Antibody mutations against a ribosome hibernation promoting factor

The target is the ribosome hibernation promoting factor from Cellvibrionales, possibly a single domain of it; proteins of this family help bacteria idle their ribosomes when growth slows. The binder is an antibody Fv, a heavy and a light variable domain. The structures and binding outcomes described here were all computed, none measured.

Target sequence: MQINITGHHVEITDAIRDAVNAKMEKIQQQFPDVASIHVIATVEKHEQIAEASTHYLGQDVSAKAKAGDLYQAINEMTSKLTSLMKRQKEKVKSHSHEKPLAVEEIATETEIEIEQD

Starting design: VH: DVQLQESGPSLVKPSQTLSLTCSVTGDSVTSGSWSWIRKFPGNRLEYMGYVFSTAFPHYNPSLKSRISITRDTSKNQYYLDLNSVTTEDTATYYCANNPYDYWGQGTLVTVSA VL: DIVLTQSPATLSVTPGNSVSLSCRASQSIVKVLHWYQQKSHESPRLLIKFASESLSGIPSRFSGSGSGTDFTLSINSVETEDFGMYFCQQTFTGTSTFGGGTKLEIK

Predicted complex (target, then binder):
């Protein structure tokens, strides 16, 4: 799995890179069909932002989190990304009858939090 | 509803760059992924590439040396540049969201001397 | 890359009859396969996503099935507006690919 990390108004230090890589490697272990993840770390006046995007099982999935601390933002973004990827995995690899993922927001979604709308 | 519309030249000479614009209404280009797809004479469809909501592009490896997909969030548009075209690039070009629920109407581009 | 092979290349049918269109993948794509209709001078229209998910606004006579490598689009009681091209697409990998298409024509 390839991990691309970009910084906006922040230098991607070895510490940031190691933190992102550790989180994304756990994602790969749980979702082995993922080929690459693109991560953006942004530092702005009042907040630090982590965002990730990937293509997983036919769906473009992205998650974004803001926090006062970049490592916390990375953790929260990773939790959101994991939740979205779990939903996509269930949708594609499950034959469950109890919930056909007829949640239309997910179908348009897309999305869920990525943006859907 | 989301609408996409391609615009650009219908005729391009060999060795030139083909440049197309997709105008998006009803959604933001920052809220999803946006693709370029083309259909050759003979009905063969080819995925060309897309740009993620993070602006990071993904390209078909067969086009990687010639293709660029970018966007302008203030105009709510995204773009295709295909360099060094030949007559084999003659096709109808479509913009589409990803996954492909919405497609533009398509624009025929002919590459001819 | 993943090759999608559609068969038959052309399918002639009398309106009112039912047909099945085949799409075979060169490797497993689980259920990450989508079906499109394209009529002359129109853009592709998504009929079925993820092998079998129906879509709002698509007639119920269209249905999809399959997983892994073998997929089928079924059209029950074909109508005259159904004639045209049908394509399958995989998006299992980031480099999506399309099948060569099946032309559905009046017999």
């Amino acid at each position: 799995m390839q991990i691309n990390i970009t910084g906006h108004h922040v230098e991607i230090t070895d510490a940031i890179r190691d933190a992102v890589n550790a989180k994304m490697e756990k994602i790969q272990q749980q979702f082995p069909d993922v080929a690459s993840i693109h991560v953006i770390a942004t530092v702005e006046k009042h907040e630090q932002i982590a965002e990730a995007s990937t293509h997983y099982l036919g769906q473009d999935v992205s998650a974004k989190a803001k926090a006062g601390d970049l490592y916390q933002a990375i953790n929260e973004m990773t939790s959101k990304l994991t939740s979205l990827m779990k939903r996509q995995k269930e949708k594609v690899k499950s034959h469950s009858h109890e919930k056909p993922l007829a949640v239309e927001e997910i179908a348009t979604e897309t999305e869920i939090e990525i943006e859907q709308d | 509803d989301v609408q996409l519309q391609e615009s650009g030249p219908s005729l391009v000479k060999p060795s030139q760059t083909l440049s197309l614009t997709c105008s998006v209404t009803g959604d933001s280009v920052t809220s999803g992924s946006w693709s370029w797809i083309r259909k050759f004479p003979g009905n063969r469809l080819e995925y060309m590439g897309y740009v993620f909501s993070t602006a990071f592009p993904h390209y078909n490896p067969s086009l990687k040396s010639r293709i660029s997909i970018t966007r302008d969030t203030s105009k709510n548009q995204y773009y295709l540049d295909l360099n060094s075209v030949t007559t084999e690039d003659t096709a109808t070009y479509y913009c589409a969201n990803n996954p492909y629920d919405y497609w533009g109407q398509g624009t025929l581009v002919t590459v001819s001397a | 890359d993943i090759v999608l092979t559609q068969s038959p290349a052309t399918l002639s049918v009398t309106p009112g009859n039912s047909v099945s269109l085949s799409c075979r993948a060169s490797q497993s794509i689980v259920k990450v396969l989508h079906w499109y209709q394209q009529k002359s001078h129109e853009s592709p229209r998504l009929l079925i996503k993820f092998a079998s998910e129906s879509l709002s606004g698509i007639p119920s006579r269209f249905s999809g099935s399959g997983s892994g490598t073998d997929f089928t689009l079924s059209i029950n009681s074909v109508e005259t507006e159904d004639f045209g091209m049908y394509f399958c697409q995989q998006t299992f990998t980031g480099t999506s690919t399309f099948g060569g298409g099946t032309k559905l024509e009046i017999k």

The site combines strand residues (Asn4, His38, Ile40 and much of Glu51 to Ser62), the loop residues Leu57 and Gly58, and a helix carrying Gln88, Lys91, Val92 and His95. It offers acidic groups at Glu51 and Asp60, a basic one at Lys91, and greasy patches between them. Binder residues carry the prefix H: or L: for their chain and are numbered sequentially along it; residues without a prefix belong to the target. In the starting model, the heavy chain covered the strands, with H:Phe52 and H:Phe56 against His38 and H:Ser33 hydrogen-bonded to Asp60. The light chain covered the helix and loop, with L:Phe50 against Val92 and L:Phe92 against Leu57. Each trial was made on the best design so far, called the baseline.

Trial 1. The mutation L:K31R, in CDR-L1, is predicted to be strongly harmful, and the baseline stayed as it was. L:Lys31 had rested against His95; with arginine, the model could not place the interface reliably. Both side chains are positively charged, so a change in charge is not the explanation, and the contacts do not supply another.

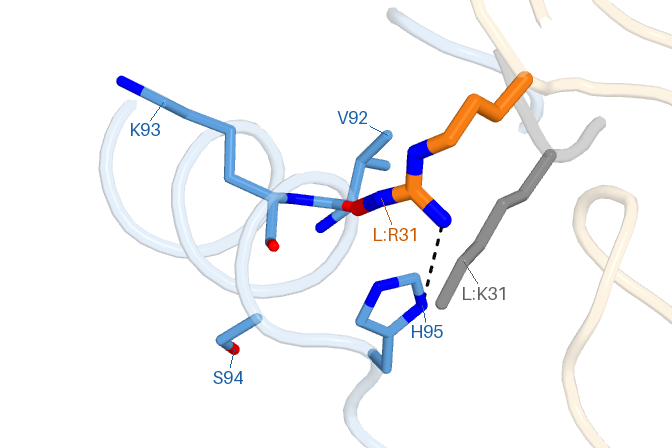
Close-up of L:K31R near target residues Val92, Lys93, Ser94 and His95, with the old side chain in gray, the new one in orange and the target in blue. These views use one predicted model apiece and draw its polar contacts as dashes; a bond that most other predictions lack is treated as absent in the text.

Trial 2. L:K31R/F92Y/G94V kept that arginine and added two mutations in CDR-L3. The combination is predicted to be helpful, and it became the new baseline. The side chain of L:Arg31 now hydrogen-bonded to the backbone of Lys91, L:Tyr92 still packed on Leu57, and L:Val94 made fuller contact with His55 than glycine had. On the heavy chain, H:Tyr50 gained a hydrogen bond to Asp60 while H:Asn98 lost one. The added nonpolar surface of valine may have contributed, but the three mutations were not separated.

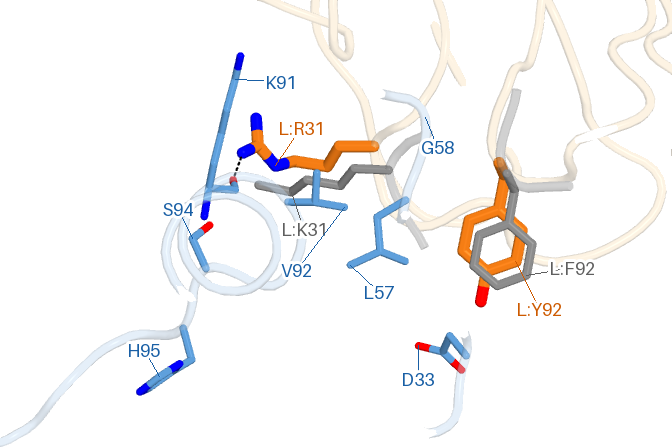
Close-up of L:K31R and L:F92Y, with target residues Asp33, Leu57, Gly58, Lys91, Val92, Ser94 and His95.

Trial 3. H:S33Y/F56L is expected to hurt badly, so the baseline was kept. H:Ser33, in CDR-H1, had hydrogen-bonded to Asp60, and H:Phe56, in CDR-H2, had packed on Asn4 and His38. Neither replacement had a trustworthy position in the model. Tyrosine is much larger than serine and may have been hard to fit, though the fault could equally lie with the leucine.

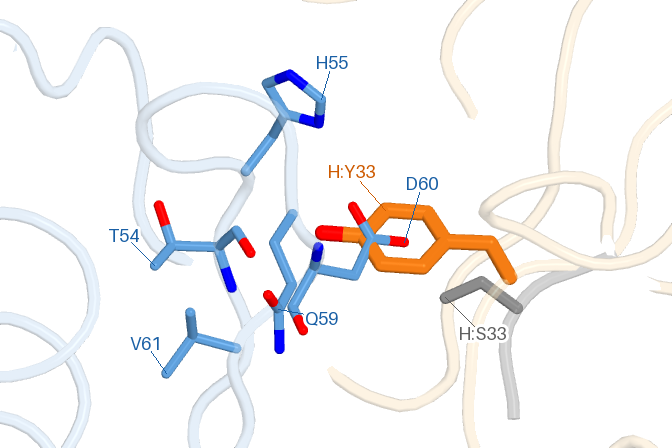
Close-up of H:S33Y, the variant laid onto the earlier design's pose, with target residues Thr54, His55, Gln59, Asp60 and Val61.

Trial 4. With H:F52H/F56T/N98D, binding is predicted to be much worse, and the mutations were dropped. H:Phe52 had been the broadest heavy-chain contact, touching His38, Ser53, Thr54, His55 and Asp60, while H:Phe56 covered Asn4 and His38. H:Asn98, in CDR-H3, made only marginal contact with Asp60. The modelled interface was no longer dependable. Losing two large aromatic side chains probably mattered, although the new acid near Asp60 may also have done harm.

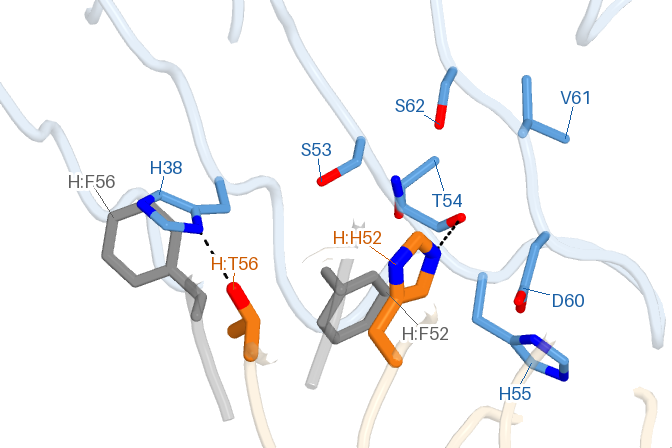
Close-up of H:F52H and H:F56T, with target residues His38, Ser53, Thr54, His55, Asp60, Val61 and Ser62.

Trial 5. H:S33Q/F52Q is predicted to be damaging, though less severely than the previous set, and the baseline held. H:Gln33 preserved the hydrogen bond to Asp60 and also packed against it. H:Gln52, by contrast, had no lasting contact with the target, where phenylalanine had touched five residues. The likeliest reason is the loss of that aromatic surface.

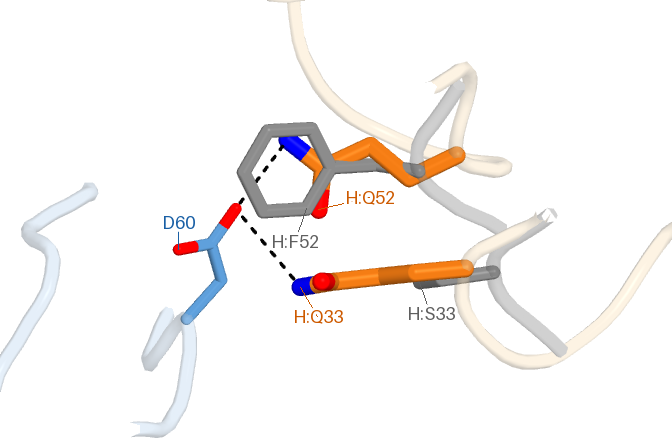
Close-up of H:F52Q and H:S33Q, the old binder laid onto the new pose, with target residue Asp60.

Trial 6. H:F52I/L:V32I/L:F50A is predicted to bind far worse, and nothing was carried forward. In the baseline, L:Val32 packed on Leu57 and Val92, and L:Phe50 on Gly58, Lys91 and Val92. All three replacements are nonpolar, yet the model lost confidence in the whole arrangement. Isoleucine and alanine offer less surface than the phenylalanines they replaced, which may be why, but the mutations cannot be told apart.

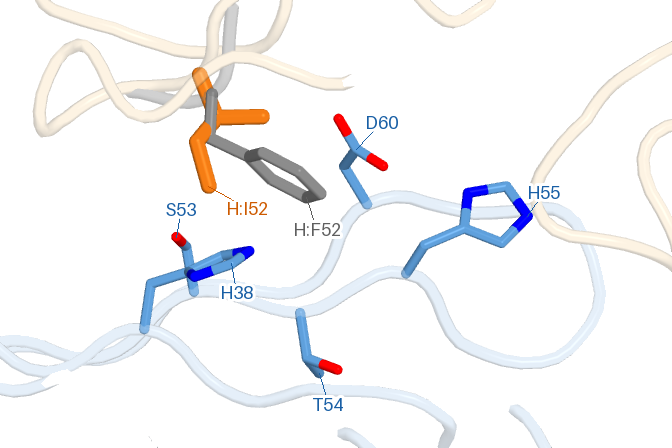
Close-up of H:F52I, the variant laid onto the earlier design's pose, with target residues His38, Ser53, Thr54, His55 and Asp60.

Trial 7. H:S33N/L:Y92L is expected to hurt, and the baseline remained. H:Asn33 still packed on Asp60 but no longer hydrogen-bonded to it, while L:Leu92 kept the contact with Leu57. A backbone-to-backbone hydrogen bond between L:Thr91 and Gly58 also disappeared. The lost polar contacts are a plausible cause, shared between two mutations.

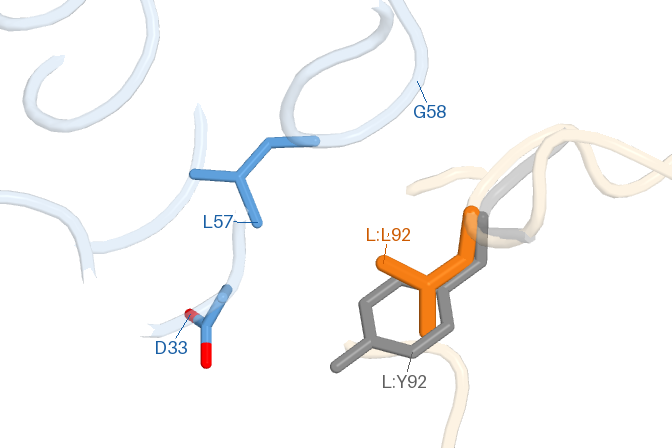
Close-up of L:Y92L, with target residues Asp33, Leu57 and Gly58.

Trial 8. H:S33R, tested alone, is predicted to be severely damaging and was not adopted. An arginine facing Asp60 looks attractive on charge, but here it made only slight contact with Asp60 and His55. The binder moved, and H:Phe52 lost its packing on His38, Thr54 and His55. The arginine's size probably outweighed any benefit from its charge.

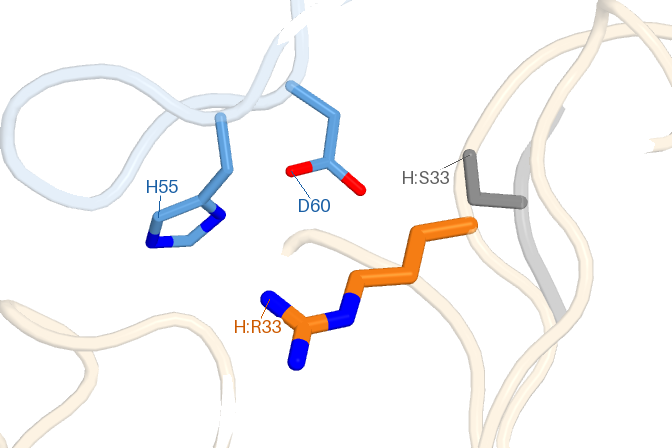
Close-up of H:S33R, the old binder laid onto the new pose, with target residues His55 and Asp60.

Trial 9. L:V32F, also a single mutation, is predicted to be highly detrimental, leaving the baseline in place. L:Val32 had packed on Leu57 and Val92. Phenylalanine is nonpolar too, but no reliable placement resulted, so its extra bulk is the probable problem.

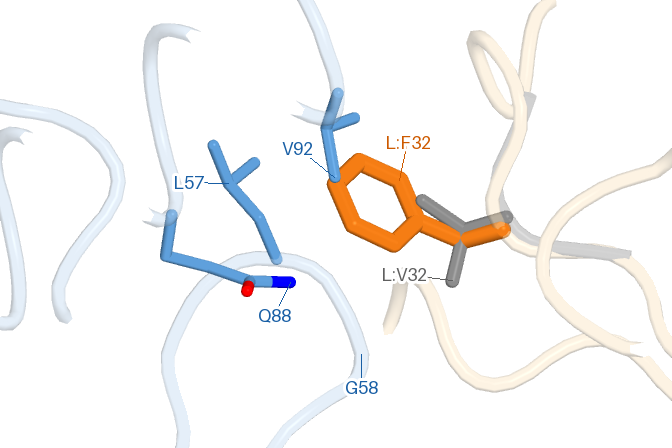
Close-up of L:V32F, the variant laid onto the earlier design's pose, with target residues Leu57, Gly58, Gln88 and Val92.

Trial 10. H:F56R/L:R31K is predicted to be tolerated, with binding about the same, and the baseline was retained. H:Arg56 lost the packing on Asn4 and His38, and L:Lys31 lost the hydrogen bond to the Lys91 backbone. The pose shifted, and H:Phe52 exchanged several contacts for new ones with Val61 and Ser62. Those new contacts may have made up for the losses.

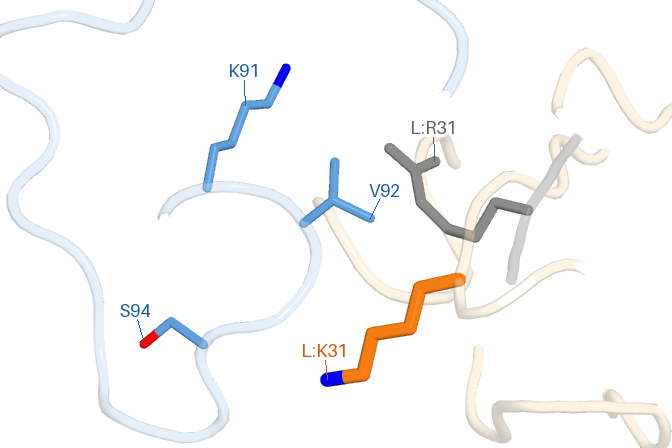
Close-up of L:R31K, with target residues Lys91, Val92 and Ser94.

Trial 11. The single mutation H:Y50H, in CDR-H2, is predicted to be advantageous, and it was carried into a new baseline. Tyrosine had both packed on Asp60 and hydrogen-bonded to it; histidine kept the hydrogen bond without the packing, and H:Ser33 now packed on Asp60 as well. Histidine is smaller and can carry a positive charge, which may suit an acidic partner.

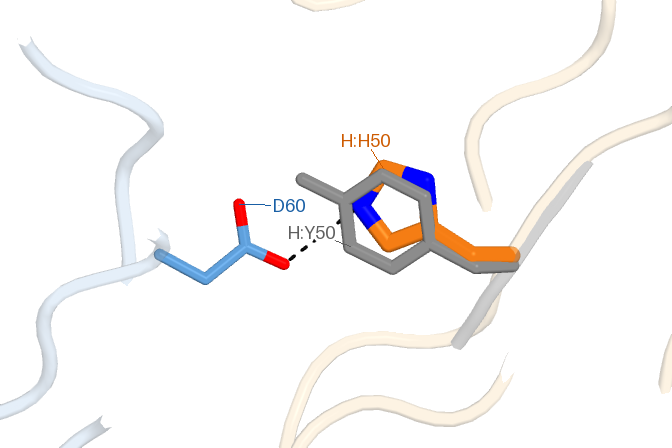
Close-up of H:Y50H, the old binder laid onto the new pose, with target residue Asp60.

Trial 12. H:S33D/P99I/L:V30Y is predicted to make binding far worse, and the baseline was unchanged. H:Asp33 placed a negative charge close to Asp60, H:Pro99 had no lasting target contact before or after mutation, and L:Tyr30 packed on Lys93 instead of Val92. The pose shifted too. Repulsion between the two acids is the simplest explanation, though not an isolated one.

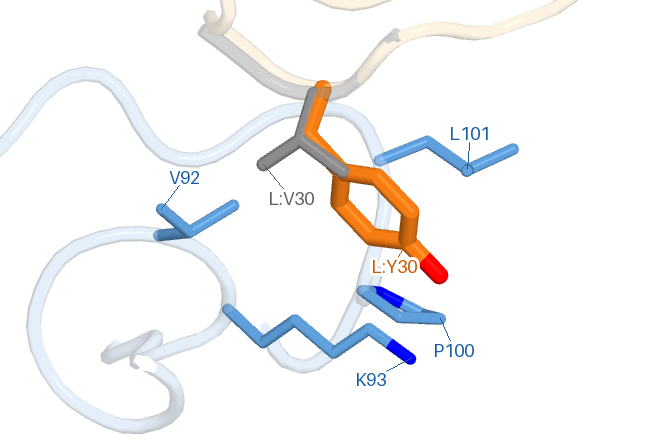
Close-up of L:V30Y, the old binder laid onto the new pose, with target residues Val92, Lys93, Pro100 and Leu101.

Trial 13. H:T54R/L:E53T/L:T91V is predicted to be roughly neutral, and it was not carried forward. H:Arg54 formed a salt bridge with Glu51, whereas L:Thr53 gave up the one that L:Glu53 had made with Lys91. L:Val91 kept its backbone hydrogen bonds to His55 and Gly58 but lost the one made by the threonine side chain. Gaining one salt bridge may have offset losing another.

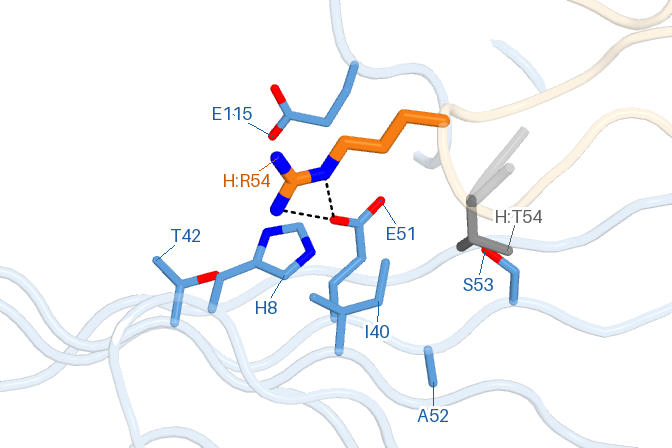
Close-up of H:T54R, with target residues His8, Ile40, Thr42, Glu51, Ala52, Ser53 and Glu115.

Trial 14. For H:S31T/S33F/L:F50Q, the prediction is much worse binding, so the baseline stood. H:Phe33 packed on Asp60 and Val61 but could not keep serine's side-chain hydrogen bond. L:Gln50 was left with only faint contact where phenylalanine had packed on Lys91 and Val92. H:Ser31 had been peripheral. Polar glutamine is probably a poor substitute for an aromatic ring on this helix, but the phenylalanine at H:33 may share the blame.

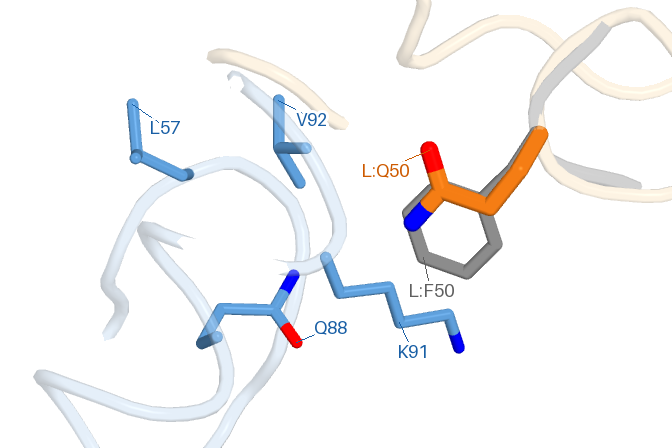
Close-up of L:F50Q, the old binder laid onto the new pose, with target residues Leu57, Gln88, Lys91 and Val92.

Trial 15. H:H58N/L:V32G is predicted to bind better, and the pair was adopted as the new baseline. Position H:58 had no lasting target contact with either residue. L:Gly32 gave up valine's packing on Leu57, L:Arg31 lost hydrogen bonds to the backbones of Lys91 and Val92, and L:Tyr92 exchanged its Leu57 packing for a backbone hydrogen bond to His55. On balance, these contacts do not explain the gain.

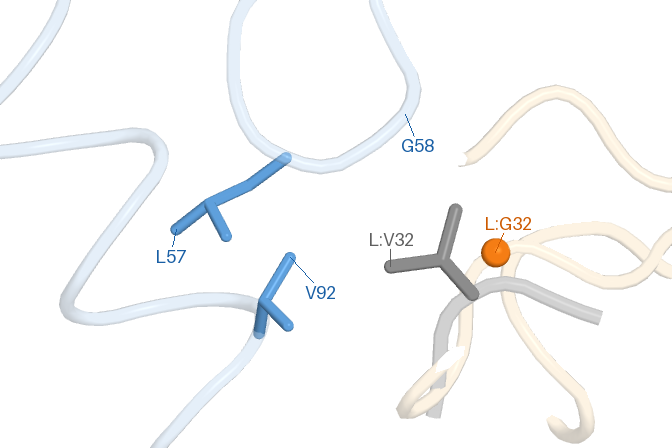
Close-up of L:V32G, with target residues Leu57, Gly58 and Val92.

Trial 16. H:H50Y/T54D/L:T91N is predicted to be very harmful, and the baseline was left intact. It restored the original tyrosine at H:50, put an acid where H:Thr54 had packed on Ile40, Glu51, Ala52 and Ser53, and replaced L:Thr91, which had bonded to His55 and Gly58. No credible interface emerged. An aspartate near Glu51 would be expected to repel it, but the three effects cannot be separated.

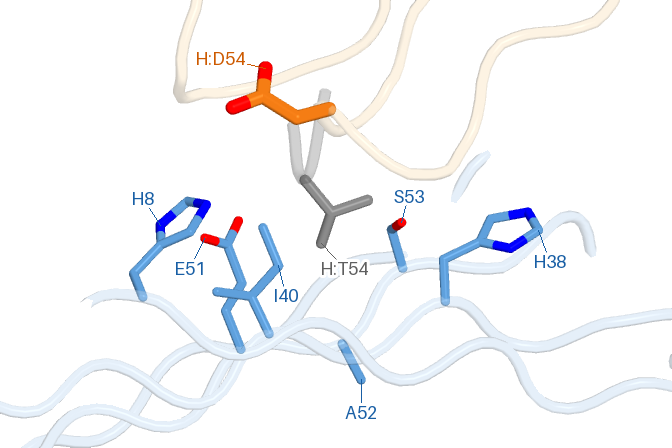
Close-up of H:T54D, the variant laid onto the earlier design's pose, with target residues His8, His38, Ile40, Glu51, Ala52 and Ser53.

The best design overall was the one from trial 15, predicted to bind far better than the starting design. It carries H:Y50H/H58N and L:K31R/V32G/F92Y/G94V.

Final design: VH: DVQLQESGPSLVKPSQTLSLTCSVTGDSVTSGSWSWIRKFPGNRLEYMGHVFSTAFPNYNPSLKSRISITRDTSKNQYYLDLNSVTTEDTATYYCANNPYDYWGQGTLVTVSA VL: DIVLTQSPATLSVTPGNSVSLSCRASQSIVRGLHWYQQKSHESPRLLIKFASESLSGIPSRFSGSGSGTDFTLSINSVETEDFGMYFCQQTYTVTSTFGGGTKLEIK

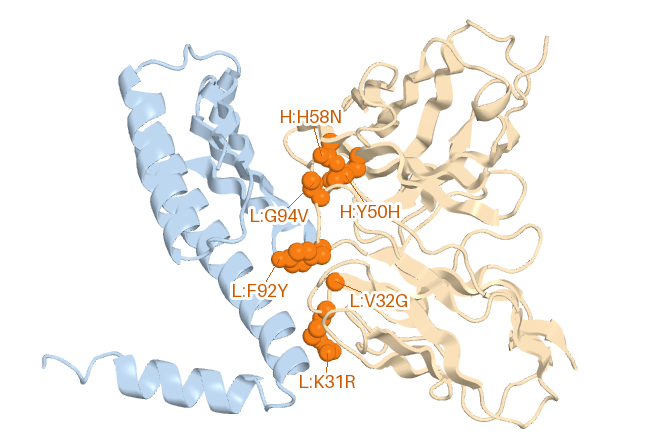
The whole final complex, with the target in pale blue, the binder in pale orange and the side chains that differ from the start shown as orange spheres.

For this target, the predictions favor small, polar or histidine side chains around Asp60. Serine at H:33 outperformed every replacement tried, all of them larger; only arginine was tested alone there, so the case against the others is less certain. Histidine at H:50 has the clearest support, from a single mutation. Acids near Asp60 or Glu51 look unwise, though they were tried only in combinations.

The strand surface around His38 to His55 appears to want a broad aromatic at H:52, where histidine, glutamine and isoleucine all appeared in weaker combinations. H:56 is less clear-cut: its phenylalanine packs on Asn4 and His38, yet arginine was tolerated alongside another mutation. At H:54, threonine fits well, and arginine facing Glu51 is a possible alternative.

On the light chain, phenylalanine at L:50 seems to suit Val92 and Gly58, while L:32 favors little bulk, with phenylalanine there clearly disfavored. Threonine at L:91 is worth keeping for its hydrogen bonds to His55 and Gly58, and valine at L:94 adds contact with His55. Arginine at L:31 calls for caution: it was harmful alone and appeared in a better design only with its two CDR-L3 partners.